The target is a polyhydroxyalkanoic acid synthase from an unclassified Lysobacter, possibly just one domain of it: MSHIHLRHAHTFDDAKARAAIDEIAQKLADKLGVVTQWEGNALNFQRSGVQGKIIMHPGELEIDAKLGMLFSAMKSTVESELKRILKDKF

The starting binder is a nanobody (VHH): EVQLVESGGGLVQPGGSLRLSCAASGFTYYDSVVAWFRQAPGKEREGVSGIKTDDGRPYYADSVKGRFTISSDNAKNTVYLQMNSLRPEDTAVYYCARLVFIEGPDGSLYLREYWGKGTLVTVSS

Predicted complex (target, then binder):
């Protein structure tokens, strides 16, 4: 099992950041086949082999993801796609 | 169309061995893993072993380390799972799967999954 942990700084207010995260959720579903749901200030995303969340903080996002065996073998690709999606929306 | 065909399942006594085969029709992919999963009756499907297609690096679940060996024959597009020292708890349907990232029309990567139909392994005295 491997772990992805990212922090992404931004200048959006909470409402704009939440809207951007909603767009990210749709991209994660399309690209990785995850199901997403909000829980407070965090967007949870999961599928077989992936469990993670995007946490809203003032001025930044925190992303944690735990990868099962097969996704651990492709960790660099998953991490690169997460970073690309964040950069595109923020 | 990507197709995965498993073979080699059967009935074996505890302590015995079986070799599973997974013949795959390959496409060029950005990043991929070929893997074996298993599902016992009434249980969730679990990963058993995997092999990364570009470098041949193997991965094993702790429950099978030292007993199972994954390998590939790239000339035949076939991945093998050698299962030794089999136990009754290894009884399951074994599935071959391929997880790949492919480039979409926007230039970014999309995950795709391909699964075989499974082959039954029964370990019983």
């Amino acid at each position: 099992m491997s772990h992805i942990h990212l922090r992404h700084a931004h200048t959006f207010d909470d409402a704009k950041a939440r809207a951007a995260i909603d767009e990210i959720a749709q991209k994660l579903a399309d690209k990785l086949g995850v199901v997403t749901q909000w829980e407070g200030n965090a967007l949870n995303f999961q599928r077989s082999g992936v469990q993670g969340k995007i946490i809203m903080h003032p001025g930044e996002l925190e992303i944690d993801a735990k990868l099962g065996m097969l996704f651990s073998a492709m960790k660099s690709t998953v991490e690169s796609e997460l970073k690309r999606i964040l950069k595109d929306k923020f | 169309e990507v197709q995965l065909v498993e073979s080699g399942g059967g009935l074996v006594q505890p302590g015995g061995s079986l070799r599973l085969s997974c013949a795959a029709s390959g496409f060029t992919y950005y990043d991929s893993v070929v893997a074996w999963f298993r599902q016992a009756p009434g249980k969730e499907r679990e990963g058993v072993s995997g092999i990364k297609t570009d470098d041949g690096r193997p991965y094993y679940a702790d429950s099978v380390k030292g007993r199972f060996t994954i390998s590939s024959d790239n000339a035949k597009n076939t991945v093998y799972l050698q299962m030794n020292s089999l136990r009754p708890e290894d009884t399951a349907v074994y599935y071959c799967a391929r997880l790949v990232f492919i480039e979409g029309p926007d230039g970014s990567l999309y995950l795709r999954e391909y699964w075989g139909k499974g082959t039954l392994v029964t370990v019983s005295s």

The site is mostly helical. It combines a nonpolar patch (target Leu32, Met69, Leu70, Phe71, Ala73, Met74 and Val78) with polar residues including Lys27, Asp30, Lys31, Arg47, Thr77, Glu81 and Arg84. Numbering runs sequentially along each chain, not by an antibody scheme.

All structures and outcomes here are computed predictions, with no experiment behind them. Each mutant is compared with the template, the best design up to that point.

Q: Binder Ser108, in CDR3, hydrogen-bonds to target Lys31. What does S108G do?

A: The mutant is expected to be a stronger binder and becomes the template. Gly108 only grazes the target, but binder Leu109 gains a backbone hydrogen bond to target Glu81, while contacts with target Leu70 and Leu32 thin out. Glycine's flexibility may let the loop settle more favorably.

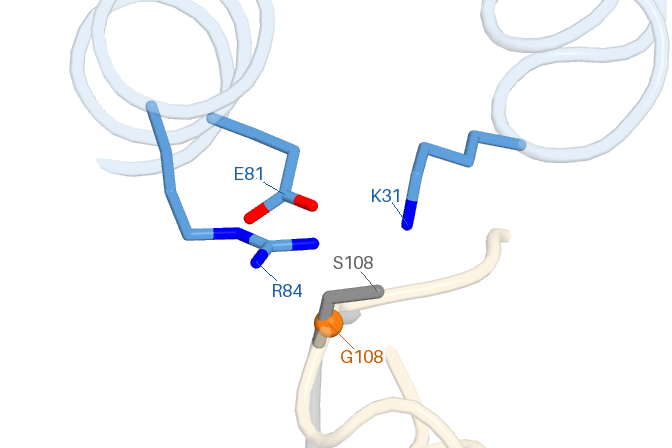
S108G near target Lys31, Glu81 and Arg84, with the old side chain gray, the new one orange and target residues blue. Each close-up shows one of several predicted models, with close polar atoms joined by dashes; the text follows the consensus of the predictions, so the two can differ.

Q: In CDR3, binder Phe101 packs on target Leu32, Met74, Thr77 and Val78, and binder Tyr110 on target Asp30 and Lys31. How does F101M with Y110E fare?

A: It brings a large predicted loss. No reliable bound arrangement emerges, so the new contacts are unknown. Removing two aromatic rings probably costs packing, but neither swap can be blamed alone.

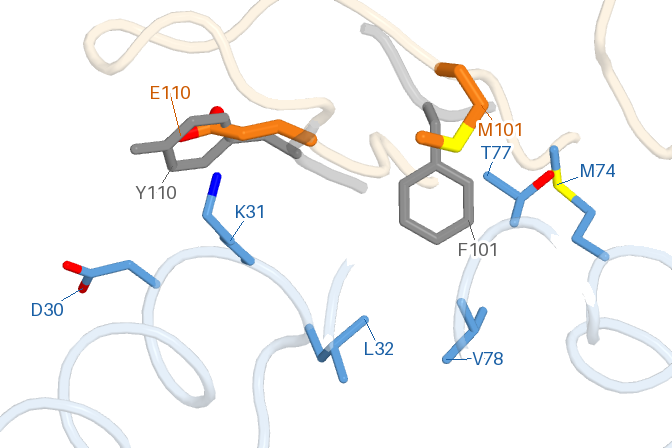
F101M and Y110E with target Asp30, Lys31, Leu32, Met74, Thr77 and Val78.

Q: What about Y110R alone, replacing the binder ring that lies against target Asp30 and Lys31?

A: This mutant is expected to be a weaker binder. Arg110 still packs on target Lys31 but loses Asp30, and it sets one positive charge beside another, which likely adds repulsion.

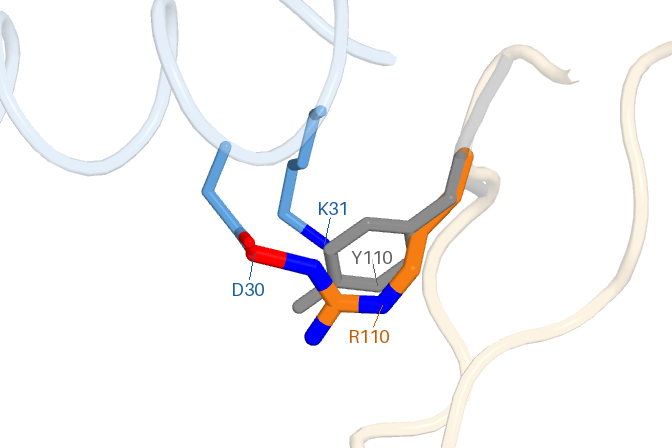
Y110R beside target Asp30 and Lys31.

Q: Binder Asp31, in CDR1, touches target Met74 and hydrogen-bonds to Thr77. Binder Leu99, in CDR3, packs on target Leu70, Phe71 and Met74. What follows from D31Y plus L99I?

A: A much weaker binder is predicted. Tyr31 only brushes target Met74 and loses Thr77, while Ile99 keeps target Leu70 and Phe71 but loses Met74. Binder Val33 picks up target Leu70 and Ala73, apparently too little to compensate. Either swap could be responsible.

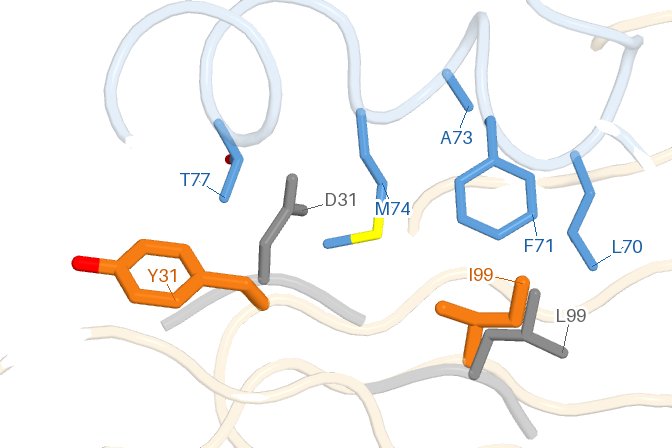
D31Y and L99I with target Leu70, Phe71, Ala73, Met74 and Thr77.

Q: Binder Leu111, in CDR3, packs on target Phe71 and shares a backbone-to-backbone hydrogen bond with target Lys31. What happens with L111Y?

A: The swap gives a predicted gain and is carried forward. Tyr111 keeps both contacts and also reaches target Leu32, Arg47 and Met74, although binder Leu99 gives up Phe71 and Met74. The larger ring probably fills this space better, and its polar tip suits a patch bordered by arginine.

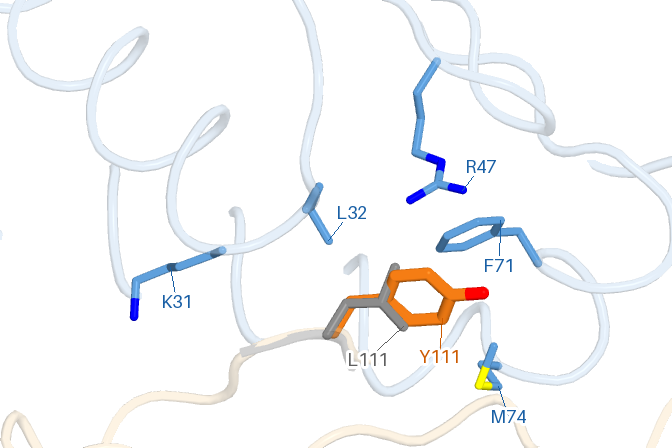
L111Y among target Lys31, Leu32, Arg47, Phe71 and Met74.

Q: Binder Gly107, in CDR3, just skims target Arg84. What is the effect of G107D?

A: Predicted binding is essentially unchanged, so the template stays. Asp107 finds no lasting partner. Binder Asp106 gains a salt bridge to target Lys27, without evident net benefit.

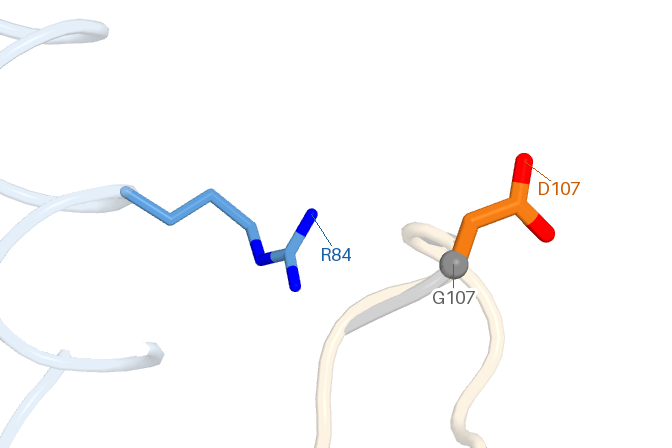
G107D near target Arg84.

Q: Binder Leu99 now packs only on target Leu70. How does L99S compare?

A: It is expected to be a weaker binder. Ser99 still touches target Leu70, and binder Val33 and Phe37 gain target Ala73 and Met69, respectively. The contacts do not explain the loss, though a small polar side chain may cover this oily surface poorly.

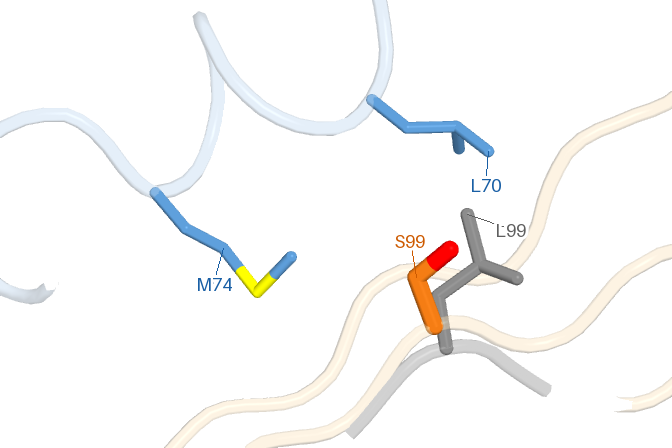
L99S with target Leu70 and Met74.

Q: In CDR1, binder Asp31 packs on target Met74 and Thr77 and hydrogen-bonds to the latter, while binder Val34 has no regular target contact. What do D31H and V34M do together?

A: The result is a predicted gain, and both swaps enter the template. Neither His31 nor Met34 holds a stable contact, but binder Leu99 regains target Met74. A shift in the loops might be the cause. The contacts leave that open, and neither swap can be credited separately.

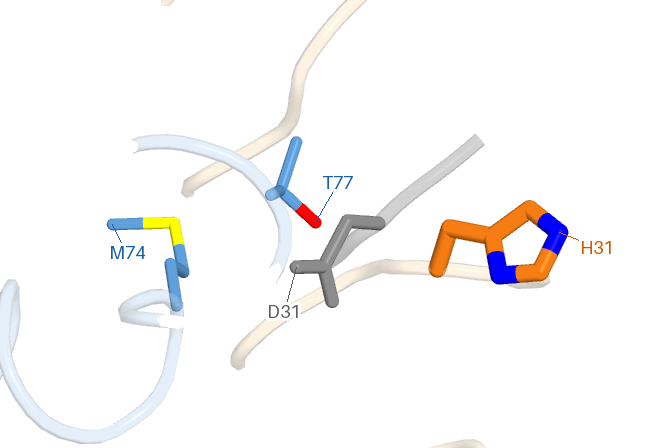
D31H near target Met74 and Thr77.

Q: Binder Tyr110 packs on target Asp30 and Lys31. Binder Tyr111 bonds to the target Lys31 backbone and packs on Leu32, Arg47, Phe71 and Met74. What comes of Y110Q with Y111K?

A: This mutant is expected to be a far weaker binder. Gln110 trades packing for a hydrogen bond to the backbone of target Asp30. Lys111 keeps the backbone bond and target Leu32 and Phe71, but loses Met74 and brings positive charge near Arg47. Neighboring contacts also shuffle. Lost ring packing and repulsion may both contribute.

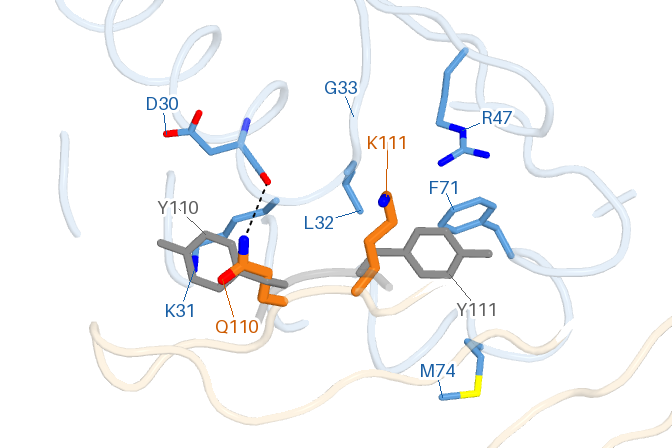
Y110Q and Y111K with target Asp30, Lys31, Leu32, Arg47, Phe71 and Met74.

Q: Binder Phe101 sits against target Leu32, Met74, Thr77 and Val78. What does adding a hydroxyl through F101Y do?

A: The predicted loss is large. Tyr101 keeps three partners but loses target Val78, while binder Leu109 gains packing on target Glu81. The hydroxyl probably fits badly in this mostly nonpolar spot, where it would have to shed water without gaining a hydrogen bond.

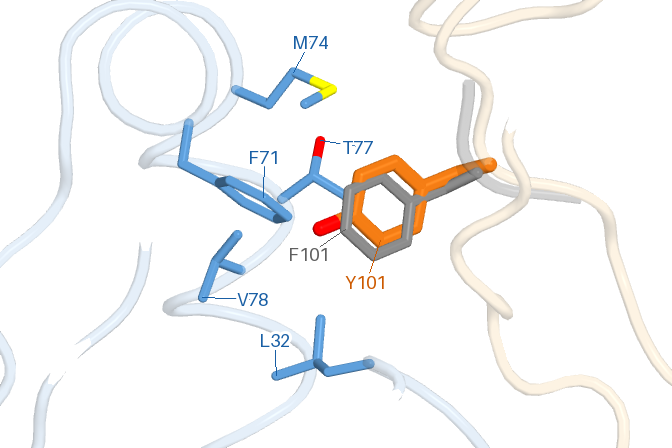
F101Y among target Leu32, Phe71, Met74, Thr77 and Val78.

Q: With binder Leu99 touching target Leu70 and Met74, how does L99Y turn out?

A: A much weaker binder is expected. Tyr99 keeps only target Leu70, which loses binder Ala35 and Phe37 while gaining Val33. Binder Lys52 adds a hydrogen bond to the backbone of target Ala73. The bulky ring seems to disturb the seating of Leu70.

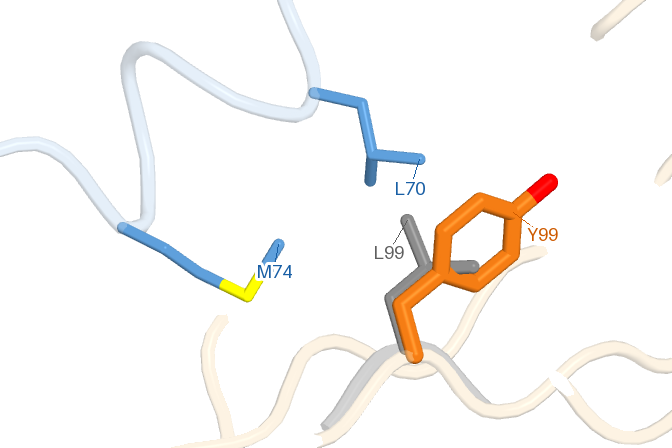
L99Y with target Leu70 and Met74.

Q: Binder Tyr59, in CDR2, packs on target Met69 and Ala73. What happens when Y59F removes its hydroxyl?

A: There is a predicted loss. Phe59 touches the same two target residues, so the contacts offer no explanation.

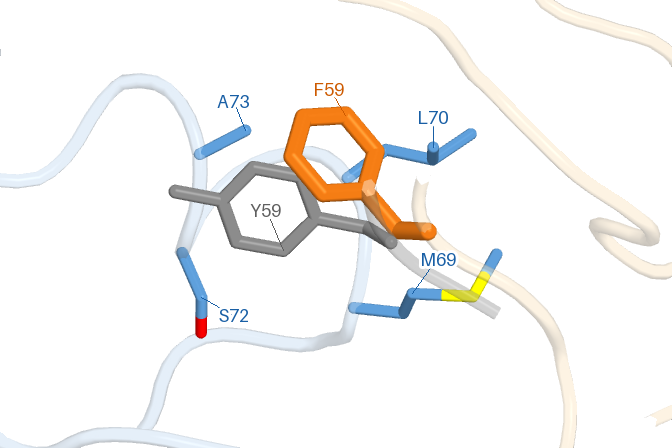
Y59F near target Met69, Leu70, Ser72 and Ala73.

Q: The backbone of binder Leu109, in CDR3, hydrogen-bonds to target Glu81. What does L109N change?

A: The mutant is expected to bind about as well as the template, which is kept. Asn109 retains the backbone bond, adds another hydrogen bond to target Glu81, and packs on it and Thr77. The new bond may merely replace one with water.

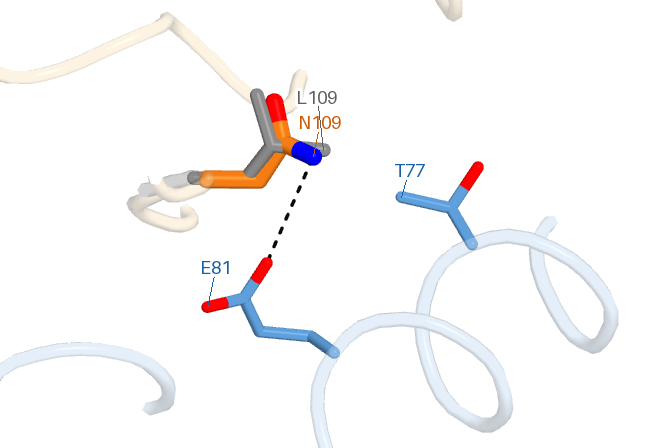
L109N with target Thr77 and Glu81.

Q: And L109K, at the same binder position with its backbone bond to target Glu81?

A: The prediction is again level, and the template stands. Lys109 keeps that bond and packs on target Thr77 and Glu81, but forms no salt bridge. The backbone seems to matter more here than the side chain.

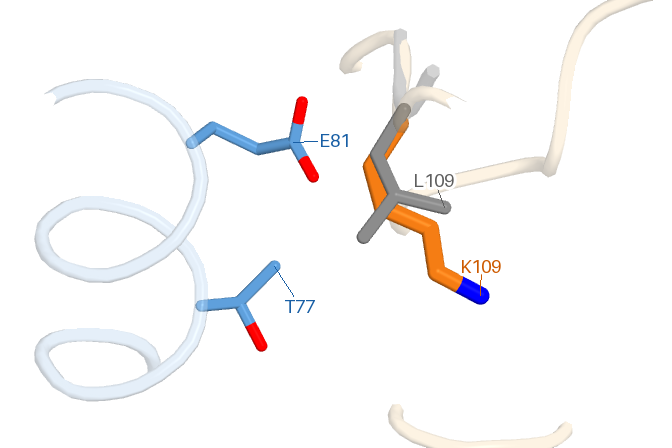
L109K with target Thr77 and Glu81.

Q: In CDR3, binder Asp106 forms a salt bridge with target Lys31, and binder Gly108 lightly touches target Lys31, Glu81 and Arg84. How does D106W with G108R do?

A: It is expected to be a far weaker binder. Trp106 has no consistent contact, Arg108 lies near the positive target Lys27 and Lys31, and binder Leu109 trades its bond to target Glu81 for packing. Exchanging attraction for repulsion is a likely cause, though each swap's share is unknown.

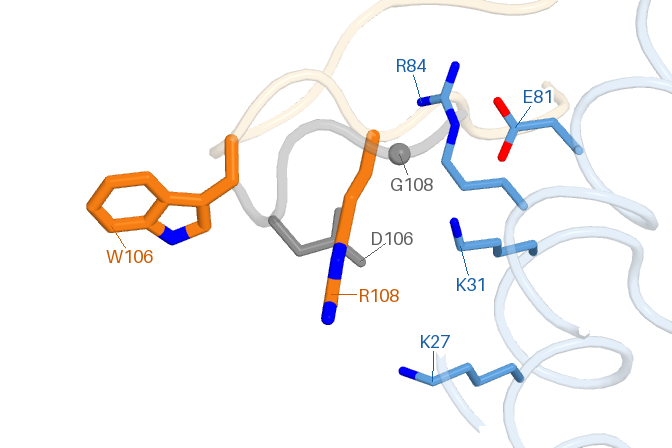
D106W and G108R with target Lys27, Lys31, Glu81 and Arg84.

Q: What if L99K replaces the binder leucine resting on target Leu70 and Met74?

A: The swap carries a predicted loss. Lys99 keeps target Leu70, loses Met74 and approaches the like-charged Arg47. Together with the serine and tyrosine mutants, this suggests the position suits a medium-sized nonpolar side chain.

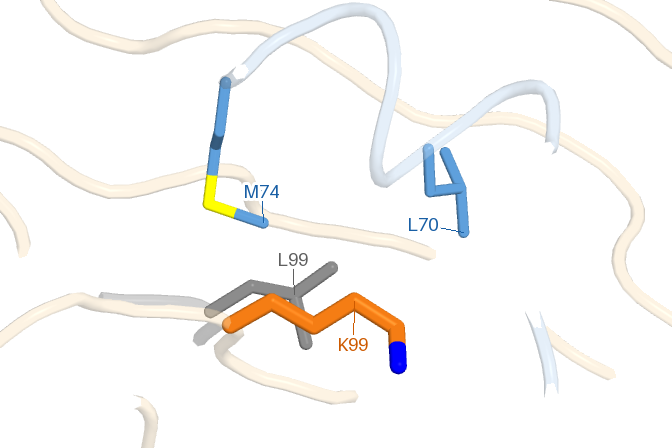
L99K with target Leu70 and Met74.

Q: Binder Val33, in CDR1, packs on target Ala73 and Met74. What does V33Y bring?

A: A weaker binder is predicted. Tyr33 keeps both partners, packs on target Leu70 and hydrogen-bonds to its backbone, but binder Leu99 loses target Met74. The ring may crowd its neighbors enough to outweigh its added contacts.

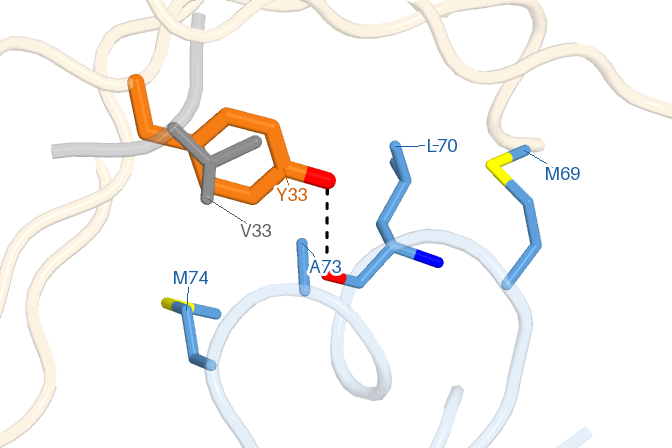
V33Y with target Met69, Leu70, Ala73 and Met74.

The best design carries D31H, V34M, S108G and L111Y. It is expected to be a much stronger binder than the starting nanobody, and its interface is modelled with confidence: EVQLVESGGGLVQPGGSLRLSCAASGFTYYHSVMAWFRQAPGKEREGVSGIKTDDGRPYYADSVKGRFTISSDNAKNTVYLQMNSLRPEDTAVYYCARLVFIEGPDGGLYYREYWGKGTLVTVSS

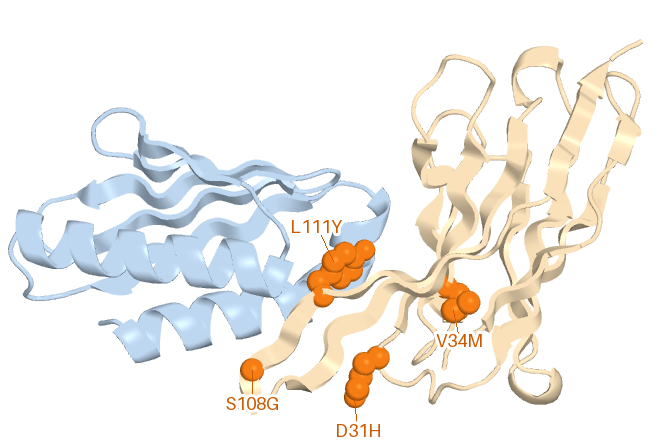
The final complex, with the target pale blue, the binder pale orange and side chains that differ from the start as orange spheres.

The predictions favor a binder that covers the target's nonpolar patch with closely fitted side chains. Binder Phe101 lies on target Leu32, Met74, Thr77 and Val78, and Tyr111 spans target Leu32, Arg47, Phe71 and Met74. Binder Leu99, Val33, Ala35 and Phe37 together cover target Leu70, Ala73 and Met74, with Tyr59 on target Met69 and Ala73.

At the polar rim, the favored binder has Tyr110 against target Asp30 and Lys31, and a flexible Gly108. Its Asp106 and Glu113 pair with target Lys31 and Arg47, and the backbones of its residues 109 and 111 bond to target Glu81 and Lys31. Binder positions 107 and 109 tolerate the swaps tried.

The predictions disfavor positive charge near target Lys27, Lys31 or Arg47. On the binder, they also disfavor a bulky ring at 33 or 99, a polar residue at 99, adding a hydroxyl at 101 and removing the one at 59.